User: The target is a BrnT family toxin from Acetobacteraceae: MIQPVPLRDYSVFTDEGLFSAYYIAYTIRMRYDWDDTKRAANIAKHGVDFTAAEDFEWDVALVIASHSATEPRLVGIAPIRRRLHVLVYSIETRIVRIISLRKANRREAKLYEAQT

My starting antibody Fv, numbered sequentially along each chain, is: VH: QVQLVQSGAEVKKPGASVKVSCKASGYTPTVINIHWVRQAPGQGLEWMGEIDLENGVTNYNEKFNTRVTMTRDTSTSTVYMELSSLRSEDTAVYYCVLQNDESDDDYFEYWGQGTTVTVSS VL: DIQLTQSPSFLSASVGDRVTITCSASTSVDDLEWYQQKPGKAPKLLIYTASKLASGVPSRFSGSGSGTEFTLTISSLQPEDFATYYCHQLFGYRSTFGQGTKLEIK

Predicted complex (target, then binder):
Amino acid sequence: MIQPVPLRDYSVFTDEGLFSAYYIAYTIRMRYDWDDTKRAANIAKHGVDFTAAEDFEWDVALVIASHSATEPRLVGIAPIRRRLHVLVYSIETRIVRIISLRKANRREAKLYEAQT
Amino acid sequence: QVQLVQSGAEVKKPGASVKVSCKASGYTPTVINIHWVRQAPGQGLEWMGEIDLENGVTNYNEKFNTRVTMTRDTSTSTVYMELSSLRSEDTAVYYCVLQNDESDDDYFEYWGQGTTVTVSS
Amino acid sequence: DIQLTQSPSFLSASVGDRVTITCSASTSVDDLEWYQQKPGKAPKLLIYTASKLASGVPSRFSGSGSGTEFTLTISSLQPEDFATYYCHQLFGYRSTFGQGTKLEIK
Repeated sequence: MIQPVPLRDYSVFTDEGLFSAYYIAYTIRMRYDWDDTKRAANIAKHGVDFTAAEDFEWDVALVIASHSATEPRLVGIAPIRRRLHVLVYSIETRIVRIISLRKANRREAKLYEAQT
Repeated sequence: QVQLVQSGAEVKKPGASVKVSCKASGYTPTVINIHWVRQAPGQGLEWMGEIDLENGVTNYNEKFNTRVTMTRDTSTSTVYMELSSLRSEDTAVYYCVLQNDESDDDYFEYWGQGTTVTVSS
Repeated sequence: DIQLTQSPSFLSASVGDRVTITCSASTSVDDLEWYQQKPGKAPKLLIYTASKLASGVPSRFSGSGSGTEFTLTISSLQPEDFATYYCHQLFGYRSTFGQGTKLEIK
């Protein structure tokens, strides 16, 4: 399987409050893909276009893997234009496939602040 | 107006699996996290894990991590919790619970009616 | 994991009494809830965010505390308050209930 978005090395999820993190410091341009129907639904539901992911601040992102989704999924929490967002995605062949993108809620913001 | 309706009671033998469903309705269609909480007879509440109904992201209590699987069907607004390799100590009432999303406060406001699972020879 | 320890585990009191139940967290929390559960029923939210009263909950219930120590108070105990009470916290990707406090009316 083709590995990862460059800031993705490890699941940051542990039983002790998501302490485990590992990252590689380098710069790479992200390539994004998505389902256009999901893009339209995401705008209608969350008021956020998937194109906003181009401004997602990967270098300060908290990345979490899902335990047992039917499809493997990653959750990234990072600012887009000074506002925390949650990006749910999968990685295929060096492409970030966007599943959903929305502003972070209070629980997620508190988690981000505690980890960064 | 929010309702969580669970599937009916189950009787299982040790070593079997059980799959409990929870259908959600009347909620605001934003971020929806459904949690599963169980209660053995005469015992306290035990959190098992959660699933995001929209995107399927799961998070399990380590105690159940090897035996629990949570899935969802967005077209029917239904989540499922499957517990495998059942033991007699898995006899409990299983609740699905909707985490409140609308006020930025994180609490369990809406509970399903509970599903009794009995594991006996 | 954050552990929540309730005290007392069991309490017997008379109608009209002021009742206090405590919840101690193993580390600091700020989004603590209190739930009431009557036999055969799902839990019902009483207090959220440590001190906010949930809709439809009688004003004799109150919550206080911060950091690691939290209190649920019933200012004048009523017969319908016979139940088990749980504290609960949700932080990040972990949720924890206290072991519960069973309240009996004398």

Reply: All structures and binding outcomes here are computed by a model, and none is measured.

User: What happens with VH Asn55 to Asp and VL Tyr93 to Arg?

Reply: Predicted affinity decreases sharply. In the parent, Asn55 in CDR-H2 contacts target Arg73 and Val88, while Tyr93 in CDR-L3 rests against target Ile64 and Leu111. Charges may suit these hydrophobic contacts poorly, but the variant has no reliable pose to check.

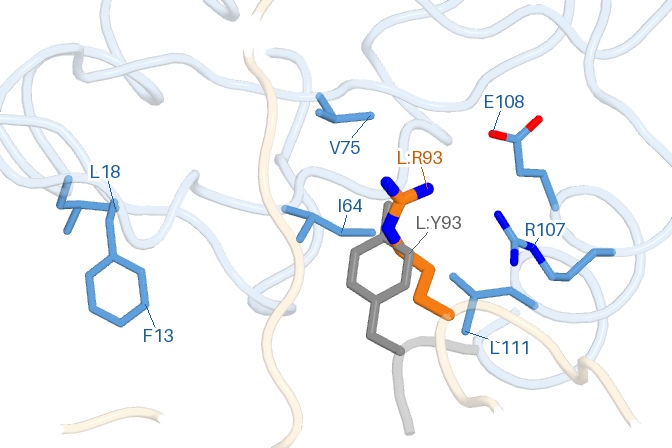
VL Tyr93 to Arg near target Ile64 and Leu111, with the old side chain gray, the new orange and target residues blue. The close-ups each come from a single predicted structure, whose polar contacts are dashed; a bond that most other predictions lack is treated as absent in the text.

User: And VL Asp30 to Thr, Asp31 to Glu and Arg94 to Phe?

Reply: This variant is predicted to bind more weakly. Both CDR-L1 aspartates pair with target Lys110, and Asp31 also with Arg106; Arg94 has no steady contact. Losing Asp30's charge could matter, though the new pose is uncertain.

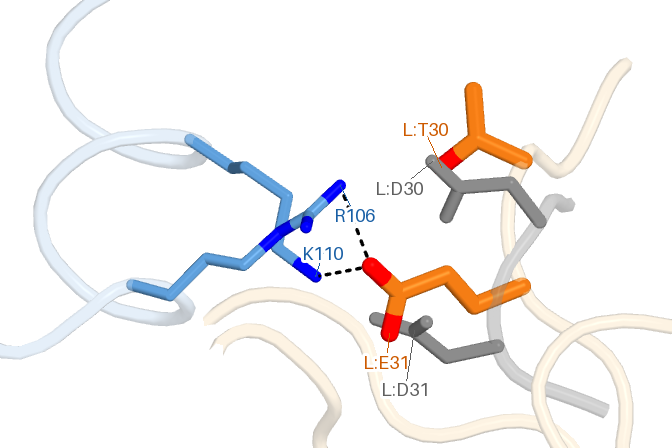
VL Asp30 to Thr and Asp31 to Glu beside target Arg106 and Lys110.

User: What about VH Glu54 to Tyr, with VL Leu90 to Trp and Arg94 to Tyr?

Reply: They are predicted to destabilize the complex. Glu54 forms a salt bridge with target Lys45 and a hydrogen bond with His46, and Leu90 lies against target Arg107. Tyrosine lacks the charge and tryptophan may crowd the site, but no dependable pose emerges.

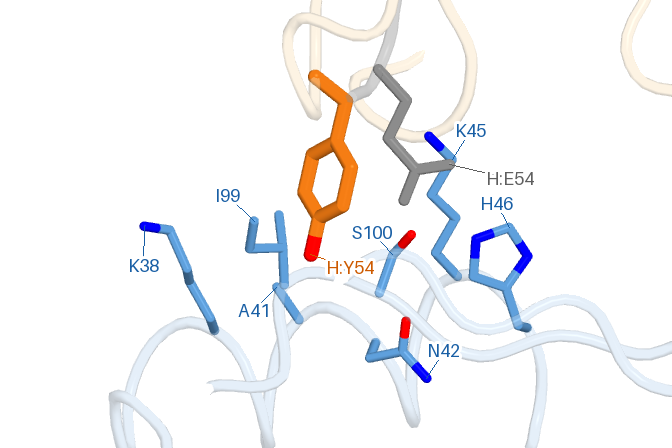
VH Glu54 to Tyr near target Lys45 and His46.

User: VH Asn55 to Phe, with VL Thr49 to Glu and Tyr93 to His?

Reply: The set is predicted to be strongly deleterious, with no settled pose. Thr49 only grazes target Arg106, so I suspect the replacement of Asn55 and Tyr93, which have firmer contacts.

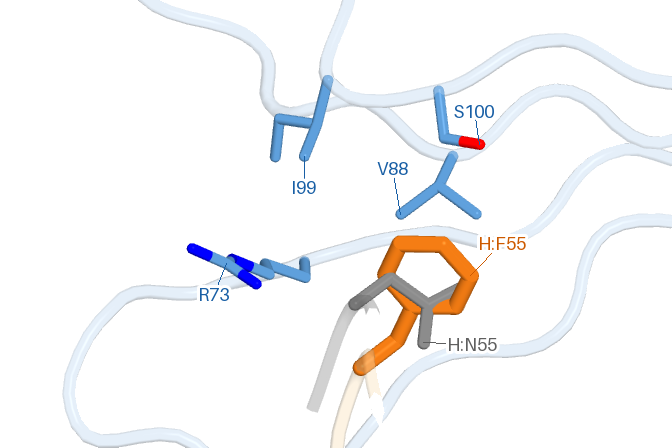
VH Asn55 to Phe near target Arg73 and Val88.

User: How do VL Gly92 to Pro and Arg94 to Glu fare?

Reply: Predicted affinity decreases. Gly92's backbone hydrogen-bonds to target Arg107. Proline restricts the backbone and could distort CDR-L3, although the variant's placement is too uncertain to tell.

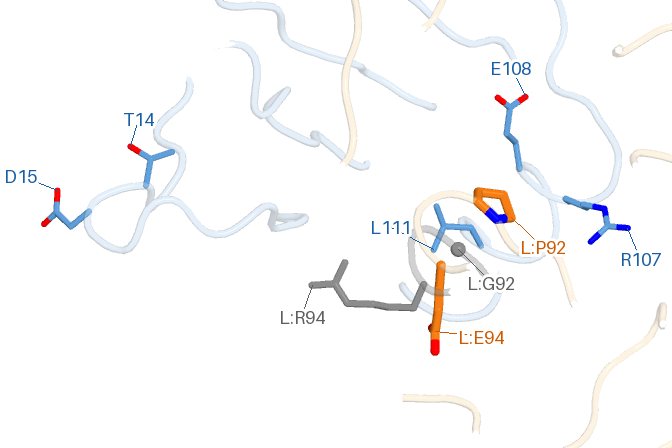
VL Gly92 to Pro and Arg94 to Glu near target Arg107 and Glu108.

User: Consider VH Asp52 to Phe, Gly56 to Asp and Thr58 to Lys, plus VL Val29 to Ile.

Reply: This variant is predicted to bind more tightly and becomes the parent. Phe52 gains light contact with target Arg102 and Arg107, and Asp56, like the glycine, brushes target Ser66 and Arg73. Lys58 keeps the backbone bonds to target Ser66 and His67 but loses threonine's side-chain bonds. Ile29 stays out of contact.

Elsewhere, VL Phe91 and Tyr93 gain packing on target Leu111 and Val75 respectively, while some packing on target Arg106 and Arg107 fades. Better hydrophobic contact may help, but no single change can be credited.

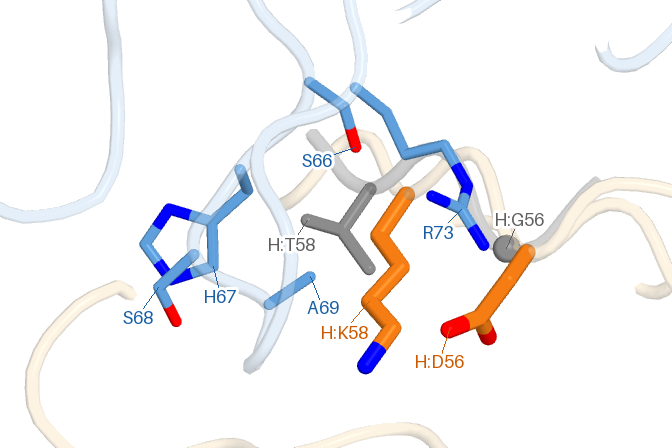
VH Thr58 to Lys and Gly56 to Asp beside target Ser66, His67 and Arg73.

User: What of VH Thr30 to Gln, Phe52 to Val and Asp56 to Ile, with VL Gly92 to Ser?

Reply: Binding is predicted to be much weaker. In the parent, the backbones of Thr30 and Gly92 bond to target Lys45 and Arg107 respectively, while Phe52 and Asp56 sit lightly against target arginines. Without a trustworthy pose, the cause stays open.

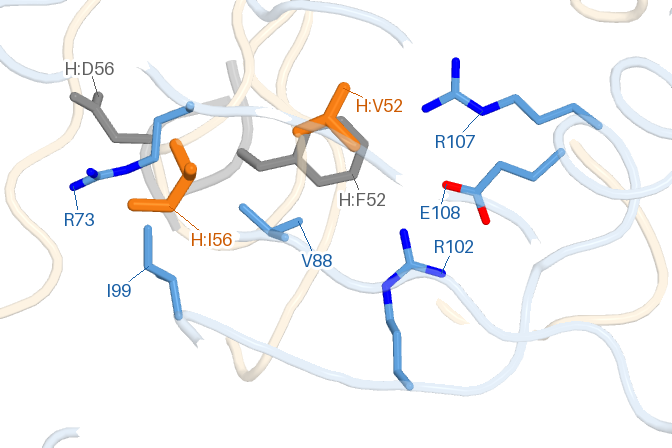
VH Asp56 to Ile and Phe52 to Val, overlaid on the parent's pose near target Arg73, Arg102 and Arg107.

User: VH Lys58 to Ile and Asp104 to Leu, with VL Phe91 to Leu and Tyr93 to Ser?

Reply: These are predicted to be deleterious. Ser93 gives up tyrosine's packing on target Ile64, Val75, Glu108 and Leu111 and its hydrogen bond to Glu108. Leu91 keeps target Lys110 but loses Leu111. Ile58 adds packing on target His67 and Ser68, and Leu104 a backbone bond to target Arg106, yet the missing aromatic rings probably outweigh those gains.

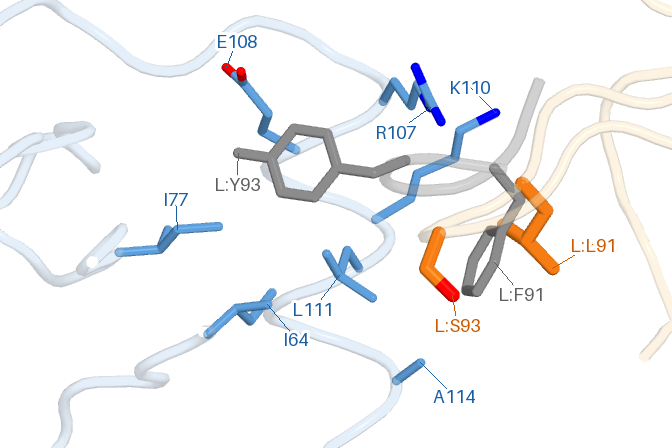
VL Tyr93 to Ser and Phe91 to Leu near target Ile64, Glu108, Lys110 and Leu111.

User: And VH Val31 to Gln, Asn33 to Arg and Val57 to Tyr?

Reply: The combination is predicted to destabilize the complex. Gln31 loosens valine's packing on target Arg102. Arg33 pairs with target Glu108 but approaches the like-charged Arg102, and Tyr57 trades target Val88 for Ala65, Ser66 and Arg73. The pose shifts, and VH Glu50 and Gln99 lose their bonds to target Arg107, perhaps because the larger side chains displace the antibody.

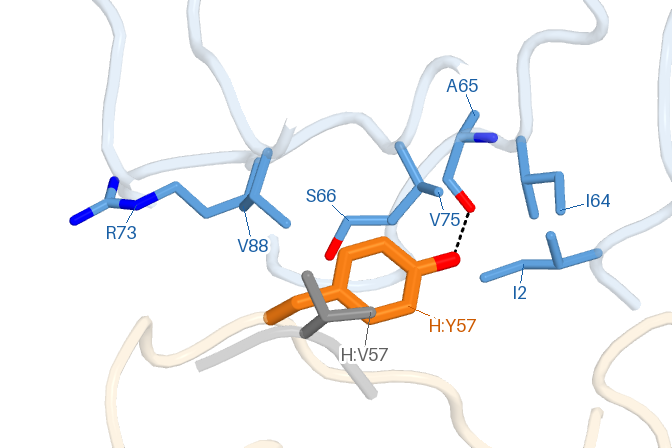
VH Val57 to Tyr near target Ala65, Ser66, Val75 and Val88.

User: What about VH Val31 to Ile and Ser103 to Gln, with VL Asp31 to Glu?

Reply: Together they are predicted to be neutral, so the parent stays. Ile31 still leans on target Arg102, and Gln103 loses only faint contacts. Glu31 keeps the salt bridge to target Arg106 and also reaches Lys110, suggesting that either acid serves there.

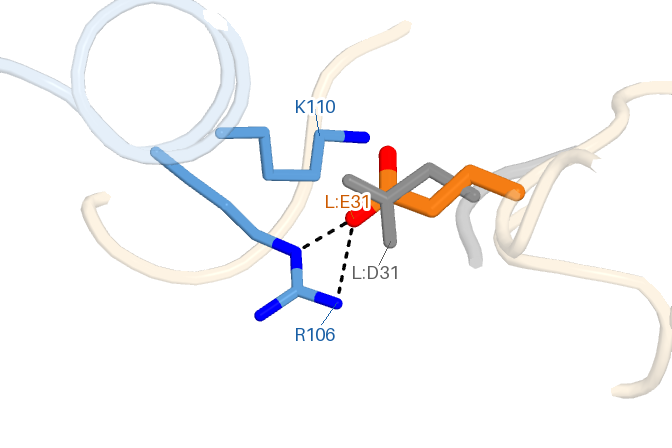
VL Asp31 to Glu beside target Arg106 and Lys110.

User: VH His35 to Trp and Ser103 to Val?

Reply: Predicted affinity decreases. Val103 in CDR-H3 gains packing on target Lys103 and Asn105, but Trp35 loses histidine's light contact with target Arg107, and VH Gln99 no longer bonds to it. The bulky ring may disturb that arginine's surroundings.

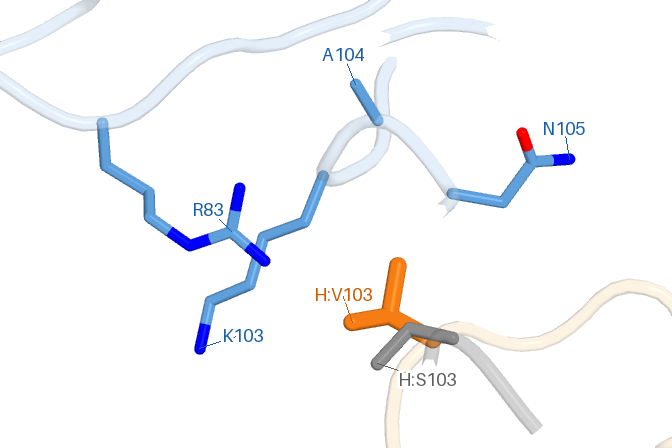
VH Ser103 to Val near target Lys103 and Asn105.

User: How about VH Asn33 to Phe and Ser103 to Gly, with VL Leu90 to Phe and Phe91 to Tyr?

Reply: This variant is predicted to bind far more weakly. In the parent, Asn33 and Leu90 both border target Arg107, Phe91 covers target Lys110 and Leu111, and Ser103 makes little contact. Added rings could crowd Arg107, though no clear pose supports this.

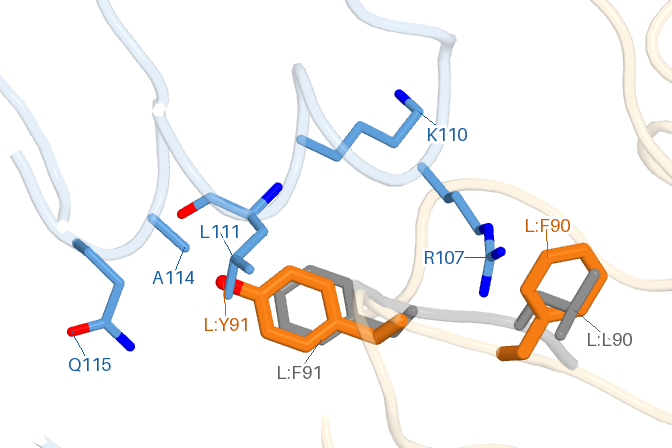
VL Phe91 to Tyr and Leu90 to Phe, overlaid on the parent's pose near target Arg107, Lys110 and Leu111.

User: And VH Thr30 to Ser and Ser103 to Asn, with VL Thr49 to Arg?

Reply: They are predicted to be beneficial and give the new parent. Ser30 loses the backbone bond to target Lys45, and Asn103 has no steady contact. Arg49 in CDR-L2 packs against target Arg106 despite their like charges, and VL Leu90 regains packing on target Arg107. The contacts don't clearly explain the gain.

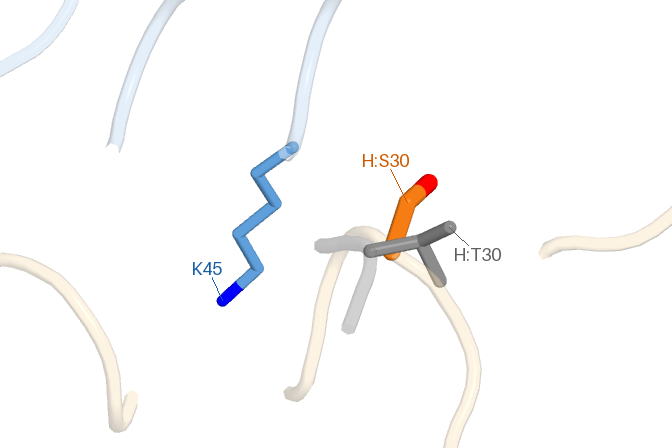
VH Thr30 to Ser beside target Lys45.

User: What do VH Asn33 to Thr and Glu54 to Asp do?

Reply: The pair is predicted to stabilize the complex and is carried forward. Thr33, like asparagine, just brushes target Arg107. The shorter Asp54 still packs on target His46 but exchanges its hydrogen bond there for a salt bridge to target Arg102. VH Asp56, Asp101 and Asp106 gain salt bridges to target Arg73, Arg107 and Arg106 respectively. This charge pairing plausibly outweighs lost contacts with target Ser100 and Val75.

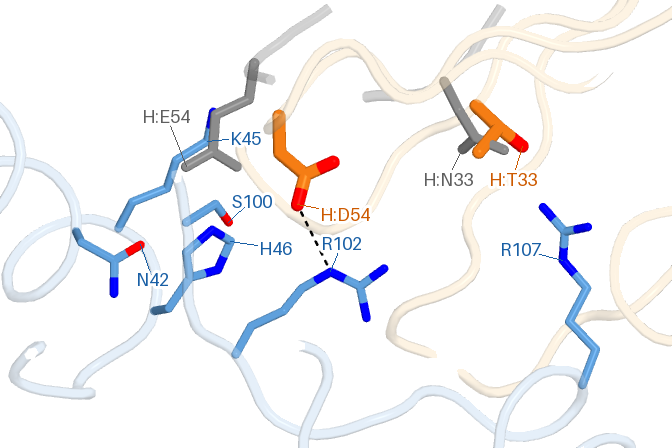
VH Glu54 to Asp and Asn33 to Thr near target His46, Arg102 and Arg107.

User: Which design is best overall, and what does this target want?

Reply: That last variant, predicted to bind far more tightly than the start, with a confidently modelled interface. It carries VH Ser30, Thr33, Phe52, Asp54, Asp56, Lys58 and Asn103, plus VL Ile29 and Arg49: VH: QVQLVQSGAEVKKPGASVKVSCKASGYTPSVITIHWVRQAPGQGLEWMGEIFLDNDVKNYNEKFNTRVTMTRDTSTSTVYMELSSLRSEDTAVYYCVLQNDENDDDYFEYWGQGTTVTVSS VL: DIQLTQSPSFLSASVGDRVTITCSASTSIDDLEWYQQKPGKAPKLLIYRASKLASGVPSRFSGSGSGTEFTLTISSLQPEDFATYYCHQLFGYRSTFGQGTKLEIK

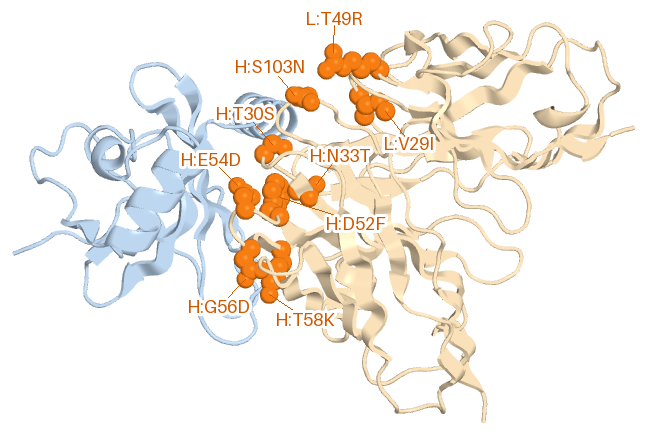
The final complex, with the target pale blue, the antibody pale orange and side chains that differ from the start as orange spheres.

The predictions favor acidic side chains facing the target's basic residues: VH Asp54 for Arg102, VH Asp56 for Arg73, VH Glu50 and Asp101 for Arg107, and VH Asp106 and an acid at VL 31 for Arg106, with the latter also reaching Lys110.

They also favor aromatic VL Phe91 and Tyr93 over the target's Leu111 and Ile64 patch, and compact VH Asn55 and Val57 against target Val88 and Val75. VH 58 and VL Gly92 bond through their backbones to the target's Ser66–His67 loop and Arg107 respectively.

Avoid bulky residues around target Arg107 at VH 33, VH 35 and VL 90, and avoid replacing VH Asn55, VL Gly92 or VL Tyr93. All such variants are predicted to bind more weakly, though each carries several changes, so the individual effects remain inferences.